Scientist: The surface this binder covers on the Bacillales UPF0398 protein GMB86_13035 is a mix of helices and loops, with charged side chains among aromatic and aliphatic ones.

The target sequence is: MQVFLITGYKPHELGIFSEKHEGIRVIKHCIRSQILQLVEEGVQWFIISGQLGVEIWAAEEILTLKEEGYEMKLAVLPPFYEQEERWSETMKETYQRILSEADFTDFISKRPYQSPLQLKQKNDFLVDKSDGILLLYDTEQPGTPKYYLQAANIKNKRGHYPIRFITRYDIESAAEELREQDPNYWTQG

The starting minibinder, 65 residues long, is: MEVEDMSKEQLRKFAEKYKKIPGPDPAAYQKMLDYLDGKIKTKKELIAAFTYDELEDLELAAEDQ

Folding the sequences together gives this model.
């Protein structure tokens, strides 16, 4: 259990349309907690593709944890060159910083975008190269992470591939925890 | 079938189904509408207007049909 894939919803699937949305802090708190638990269990590497949403938020938390002195490594394996080409300037800057600070970067398809097949290959490759997955997904709220779950279930049937979920319940619990830690808790609202 | 290969009529039907999925991307949906109503003139311009994340969402939704 050395390498974990982290992925989940894209921002629009969570109803998040602003980088300043308060829900992002709650999600990052959940992700941080799960990352630390996995490190305690012996995970050494975390892999992302650089997809907007959960993966970028997880990468930001990993880099913060590394600055705090925790031992872990980040691999970023984008599907093709310049996946960020059409993103906002702010998101391009965030992505490029993450690539520059990652411990390992390599492109799954060593060319620019050519077809949707490269995106399917990305999903299969990331599951194939990891020992387990941390997946921010709730089956009661269907979305694109179901394709990672499908691949993970197939791999788990053929071997051992732990699937760790972050669900709506986990997010709600983190939100309450953060409210209790807020020094203005008793003066809110 | 890839979004690039869809006729205008096929894309119109696809866009109607896409709007009804859980958590549709409003930016991707609007770009499809802009092409269908002529604000985006060609399929090539439509495909170039999508981010790759938007293309992924649409292609996965198309396969899920």
């Amino acid at each position: 259990m050395q390498v974990f894939l982290i992925t989940g919803y894209k921002p629009h699937e969570l109803g998040i349309f602003s980088e300043k949305h308060e829900g992002i802090r709650v999600i990052k708190h959940c992700i941080r907690s799960q990352i630390l638990q996995l490190v305690e269990e012996g995970v050494q590497w975390f892999i992302i593709s650089g997809q907007l949403g959960v993966e970028i938020w997880a990468a930001e938390e990993i880099l913060t944890l590394k600055e705090e002195g925790y031992e872990m490594k980040l691999a970023v394996l984008p599907p093709f060159y310049e996946q960020e080409e059409r993103w906002s300037e702010t998101m391009k800057e965030t992505y490029q910083r993450i690539l520059s600070e990652a411990d390992f970067t390599d492109f799954i398809s060593k060319r620019p975008y050519q077809s949707p097949l490269q995106l399917k290959q990305k999903n299969d490759f990331l599951v194939d190269k990891s020992d387990g997955i941390l997946l921010l997904y709730d089956t009661e709220q269907p979305g694109t992470p179901k394709y990672y779950l499908q691949a993970a279930n197939i791999k788990n049937k053929r071997g051992h591939y732990p699937i760790r979920f972050i669900t709506r319940y986990d997010i709600e619990s983190a939100a309450e925890e953060l409210r209790e830690q807020d020094p203005n808790y008793w003066t809110q609202g | 079938m890839e979004v690039e290969d869809m006729s205008k009529e096929q894309l119109r039907k696809f866009a109607e189904k896409y709007k009804k999925i859980p958590g549709p991307d409003p930016a991707a949906y609007q770009k499809m509408l802009d092409y269908l109503d002529g604000k985006i003139k060609t399929k090539k311009e439509l495909i170039a207007a999508f981010t790759y994340d938007e293309l992924e969402d649409l292609e996965l939704a198309a396969e899920d049909q």

How do they meet?

Colleague: The binder's fourth helix runs from target Arg86 and Tyr113, past Lys10, to Lys146 and Tyr147, while a binder loop lies near target His12 and Pro142. All the structures and binding effects we discuss are computed predictions, with no measurement behind them.

Scientist: What does D25T do in that loop?

Colleague: It ranks far worse than the start. Binder Asp25 rests against target His12, whereas the threonine variant has no reliable docked position. Losing the charge or adding a branch near the backbone may unsettle the loop.

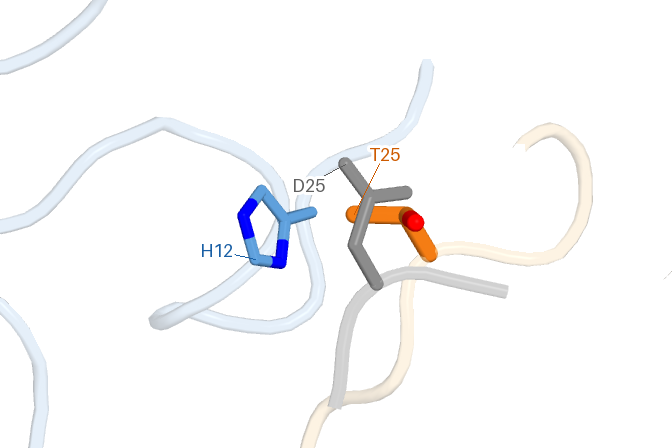
D25T beside target His12, with the old side chain gray, the new one orange and the target residue blue. In every panel, a dashed line is a polar contact in that particular model; the text counts only contacts that most of the models share.

Scientist: And E59M, in the fourth helix?

Colleague: Computed binding goes up, making this the current lead. Binder Glu59 touches only target Pro116, but methionine also reaches Leu119 and Lys120, whose hydrocarbon portions probably suit a flexible, nonpolar chain. Binder Asp64 also gains packing and a hydrogen bond with target Tyr147.

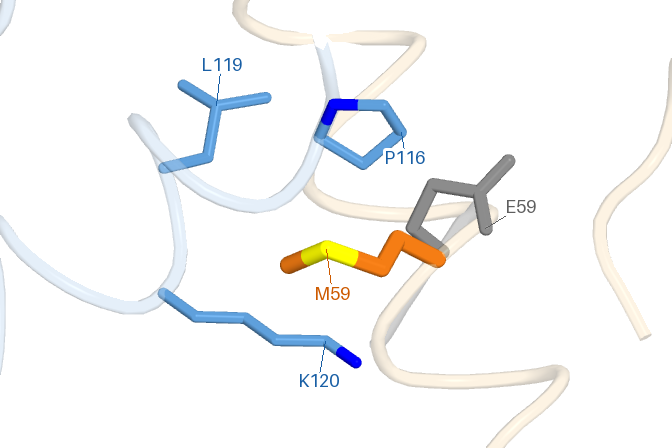
E59M with target Pro116, Leu119 and Lys120.

Scientist: What about I47E, in the third helix?

Colleague: It is computed to be strongly unfavorable. Binder Ile47 hydrogen-bonds to target Arg86 through its backbone, which glutamate could also do, yet the docking becomes uncertain. The contacts don't explain this; perhaps the binder's fold needs a hydrophobic residue here.

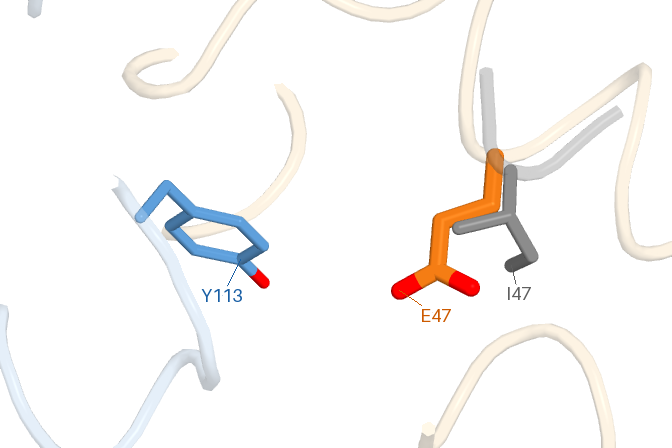
I47E with target Tyr113.

Scientist: How does G23S+I47L fare?

Colleague: It ranks better, and both mutations join the current lead. Binder Gly23 only grazes the target, while serine packs against target Glu13 and makes a backbone hydrogen bond to His12. Binder Leu47 keeps the backbone bond to target Arg86. The visible gain is in the loop, but either mutation could be responsible.

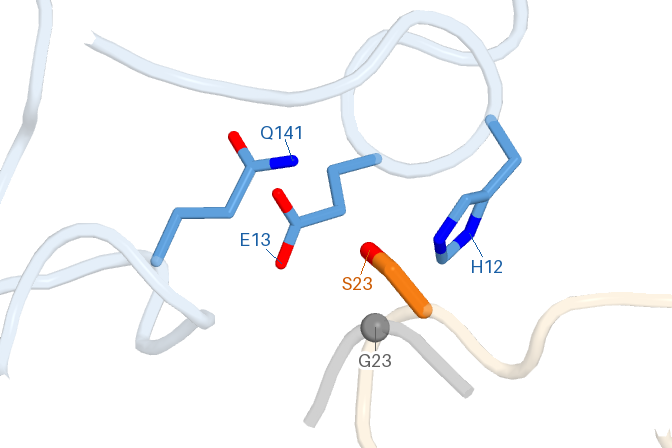
G23S with target His12, Glu13 and Gln141.

Scientist: What happens with P22A?

Colleague: Computed binding is essentially unchanged, and the current lead keeps proline. Either residue at this loop position lies against target Pro142, so the contact seems not to require a ring.

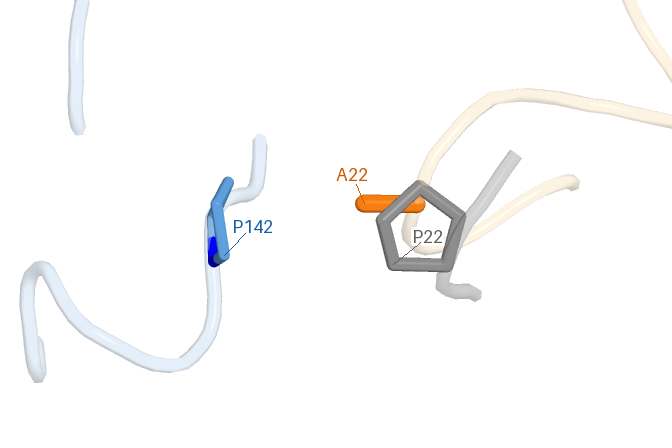
P22A with target Pro142.

Scientist: And S23G+F50L?

Colleague: Computed binding goes down sharply. In the current lead, Ser23 meets target His12 and Glu13, and the backbone of loop residue Phe50 bonds to target Arg86. The variant cannot be placed with confidence. Earlier designs dock with Gly23, which casts suspicion on F50L without isolating it.

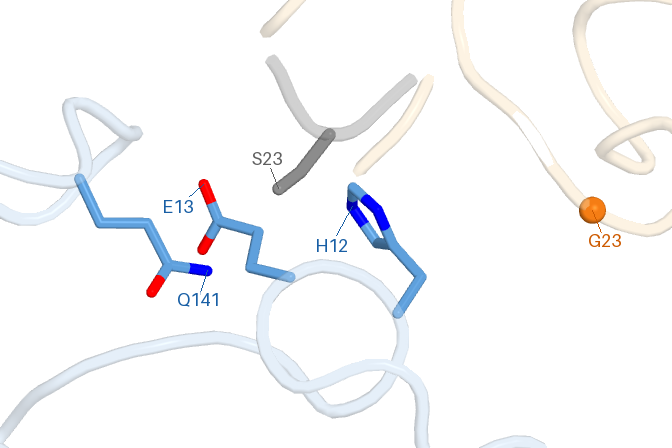
S23G laid onto the earlier design's pose, with target His12, Glu13 and Gln141.

Scientist: What does Y52S+E56D do in the fourth helix?

Colleague: That variant ranks far worse, and its docking is unresolved. Binder Tyr52 sits against target Phe80, Gln83, Arg86 and Tyr113, hydrogen-bonding to Glu85 and Arg86. Binder Glu56 forms salt bridges with target Lys10 and Lys122. The shorter replacements probably cannot span those distances, though their effects can't be separated.

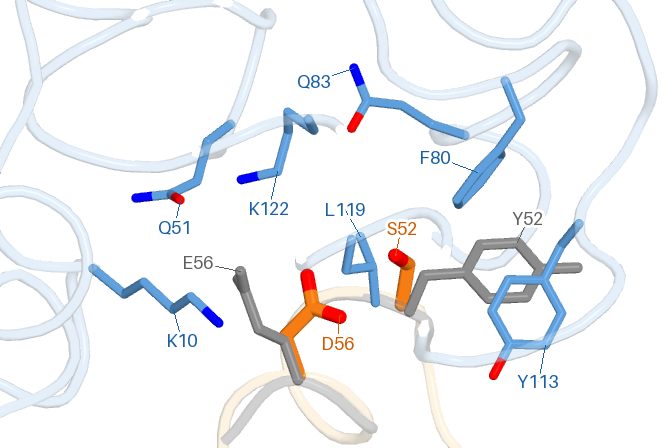
Y52S+E56D laid onto the earlier design's pose, with target residues including Lys10, Phe80, Tyr113 and Lys122.

Scientist: How about D25N+D57A?

Colleague: The pair is computed to be unfavorable. Binder Asn25 still rests on target His12. Alanine at 57 touches target Lys10 but gives up aspartate's salt bridge to it and hydrogen bond to His12. Binder Asp53 trades its backbone bond to that lysine for a salt bridge, apparently without making up for the two mutations.

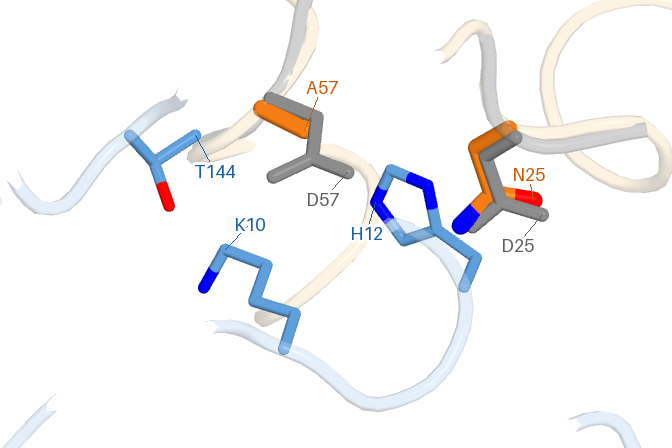
D25N+D57A with target Lys10, His12 and Thr144.

Scientist: What about F50D?

Colleague: It ranks far below the current lead, with no dependable bound arrangement. Binder Phe50 bonds to target Arg86 through its backbone, so the contacts offer little explanation. The ring may support the turn into the fourth helix in a way a small acid cannot.

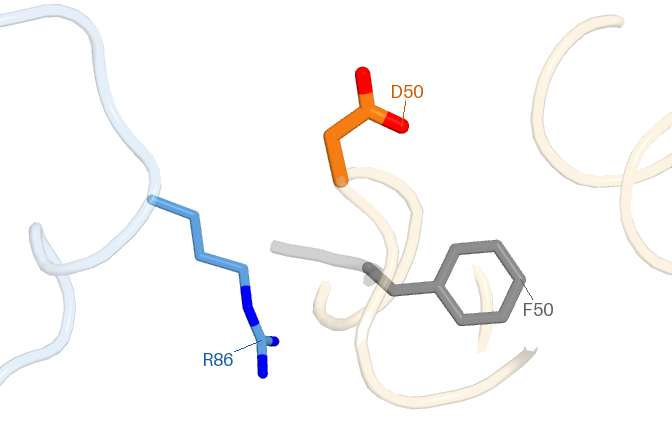
F50D with target Arg86.

Scientist: And D25K?

Colleague: Computed binding goes down steeply. Where binder Asp25 lies against target His12, lysine leaves the docking in doubt. Since threonine does too, while the asparagine variant stays docked, I infer that an aspartate-like shape matters here.

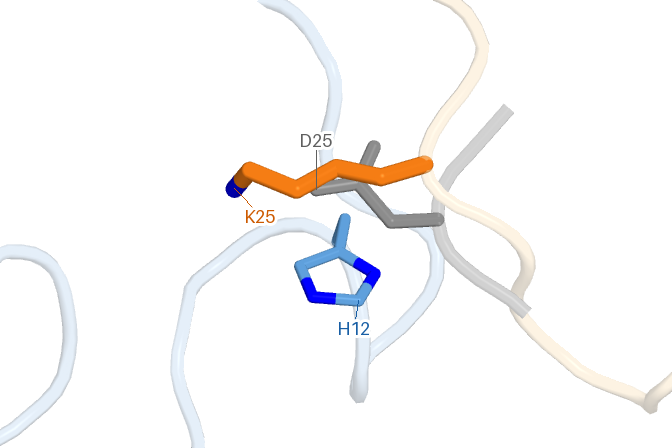
D25K with target His12.

Scientist: How does E56Q+M59Y compare?

Colleague: It ranks worse. Binder Gln56 still touches target Leu119, but offers a hydrogen bond to Lys10 in place of the salt bridges to Lys10 and Lys122. Binder Tyr59 covers target Pro116 and Lys120, as methionine does. The lost charge is a plausible cause, though tyrosine may contribute.

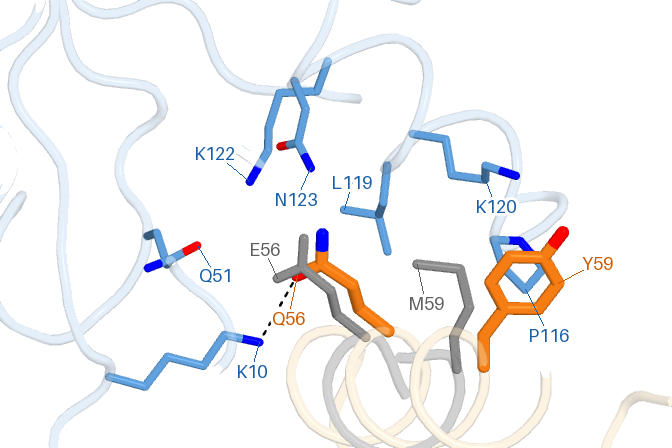
E56Q+M59Y with target residues including Lys10, Pro116, Lys120 and Lys122.

Scientist: What comes of P24T+Y52E?

Colleague: It is computed to be very unfavorable, and no convincing complex emerges. Binder Pro24 only brushes target His12, whereas binder Tyr52 fills the patch around target Phe80 and Tyr113. Glutamate removes that ring and could repel target Glu85, but losing the loop's rigid proline may also matter.

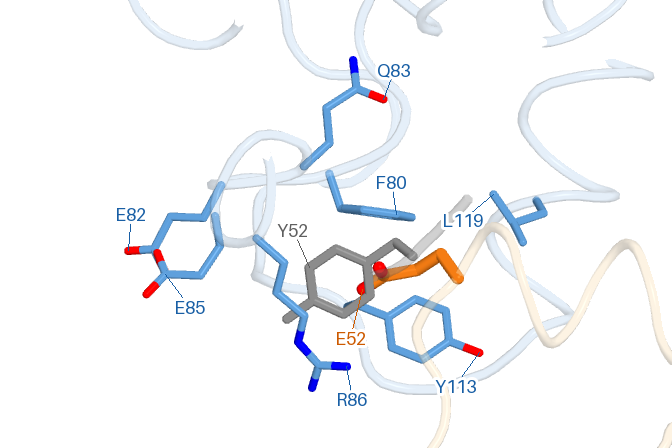
Y52E with target residues including Phe80, Glu85, Arg86 and Tyr113.

Scientist: And L60W, farther along the fourth helix?

Colleague: This mutation is computed to be favorable and enters the current lead. Binder Leu60 contacts target Thr144 and Tyr147; tryptophan keeps Tyr147 and exchanges Thr144 for Lys120. Its broad ring may fit better against the tyrosine and the lysine's hydrocarbon stem.

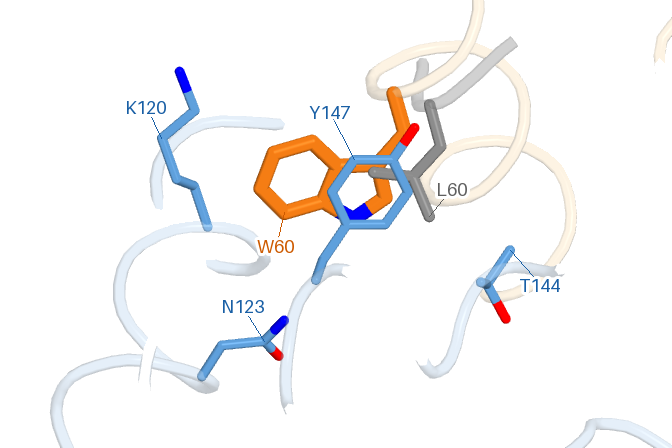
L60W with target Lys120, Asn123, Thr144 and Tyr147.

Scientist: What does D57E do?

Colleague: It ranks about level, so the binder keeps Asp57. Glutamate preserves the salt bridge to target Lys10 and hydrogen bond to His12, adding packing against His12 and Thr144. Binder Ser23, however, loses a hydrogen bond it has in the current lead to the backbone of target Pro142, possibly offsetting the gain.

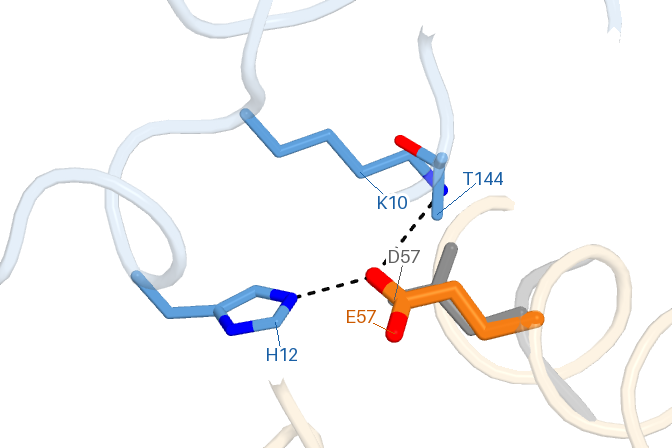
D57E with target Lys10, His12 and Thr144.

Scientist: How about M59R?

Colleague: Computed binding goes down a long way. Binder Met59 lies against target Pro116 and Lys120, but arginine hardly reaches them, perhaps because the lysine repels it. Binder Pro22 and Ser23 also lose contacts with target Pro142, and binder Tyr52 stops packing against target Glu85.

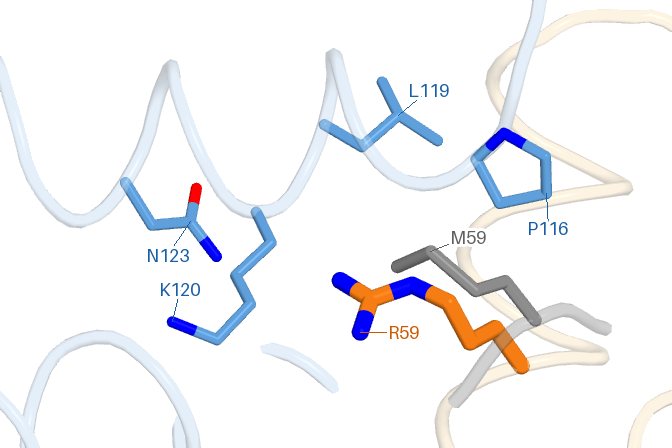
M59R with target Pro116, Leu119, Lys120 and Asn123.

Scientist: And L55V+D64E, both in the fourth helix?

Colleague: Together they rank worse. Binder Leu55 touches target Tyr113, while valine meets Pro116 and Leu119 instead. Binder Glu64 retains the salt bridge to target Lys146 but loses aspartate's packing and hydrogen bond with Tyr147. Among other shifts, binder Asp57 comes close to the like-charged target Glu13. Either mutation might disturb the fit despite conserving the chemistry.

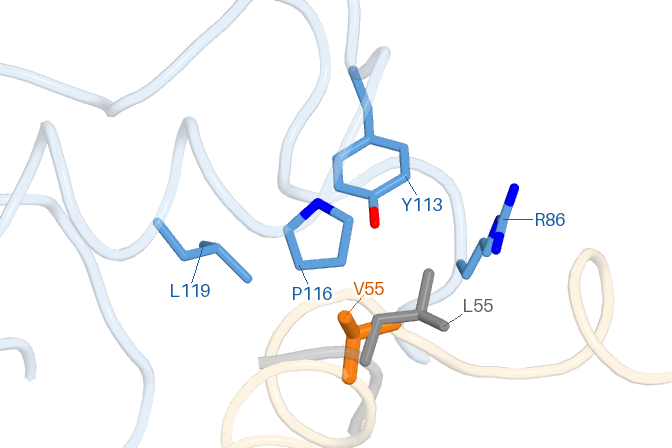
L55V with target Arg86, Tyr113, Pro116 and Leu119.

Scientist: Which design ranks best overall?

Colleague: The one carrying G23S+I47L+E59M+L60W. It ranks far better than the start, and its interface is predicted with confidence.

Its sequence is: MEVEDMSKEQLRKFAEKYKKIPSPDPAAYQKMLDYLDGKIKTKKELLAAFTYDELEDLMWAAEDQ

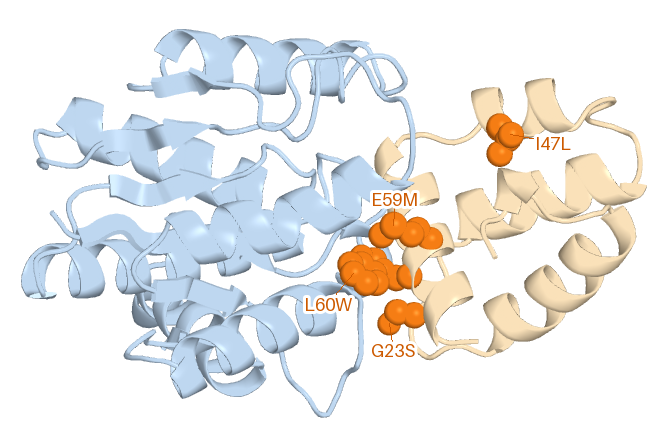
The final complex, with the target pale blue, the binder pale orange and the side chains that differ from the start as orange spheres.

Scientist: So what does this target want from a binder?

Colleague: The predictions favor a helix that offers acids to the target's lysines: binder Glu56 to Lys10 and Lys122, aspartate or glutamate at 57 to Lys10, Glu63 to Lys120, and Asp64 to Lys146. Alongside these they favor broad packing, with binder Tyr52 near target Phe80 and Arg86, Leu55 on target Tyr113, Met59 on target Pro116 and Lys120, and Trp60 against target Lys120 and Tyr147. The evidence at 52, 55, 56 and 64 comes from paired mutations, and at 63 from the modelled structure alone.

Elsewhere in the binder, they favor Asp25 beside target His12, Phe50, and a hydrophobic residue at 47, with Leu47 and Ser23 favorable together. Position 22 accepts proline or alanine. They disfavor acids at 47 or 50, threonine or lysine at 25, arginine at 59, and the combinations that remove the ring at 52 or the charge at 56 or 57.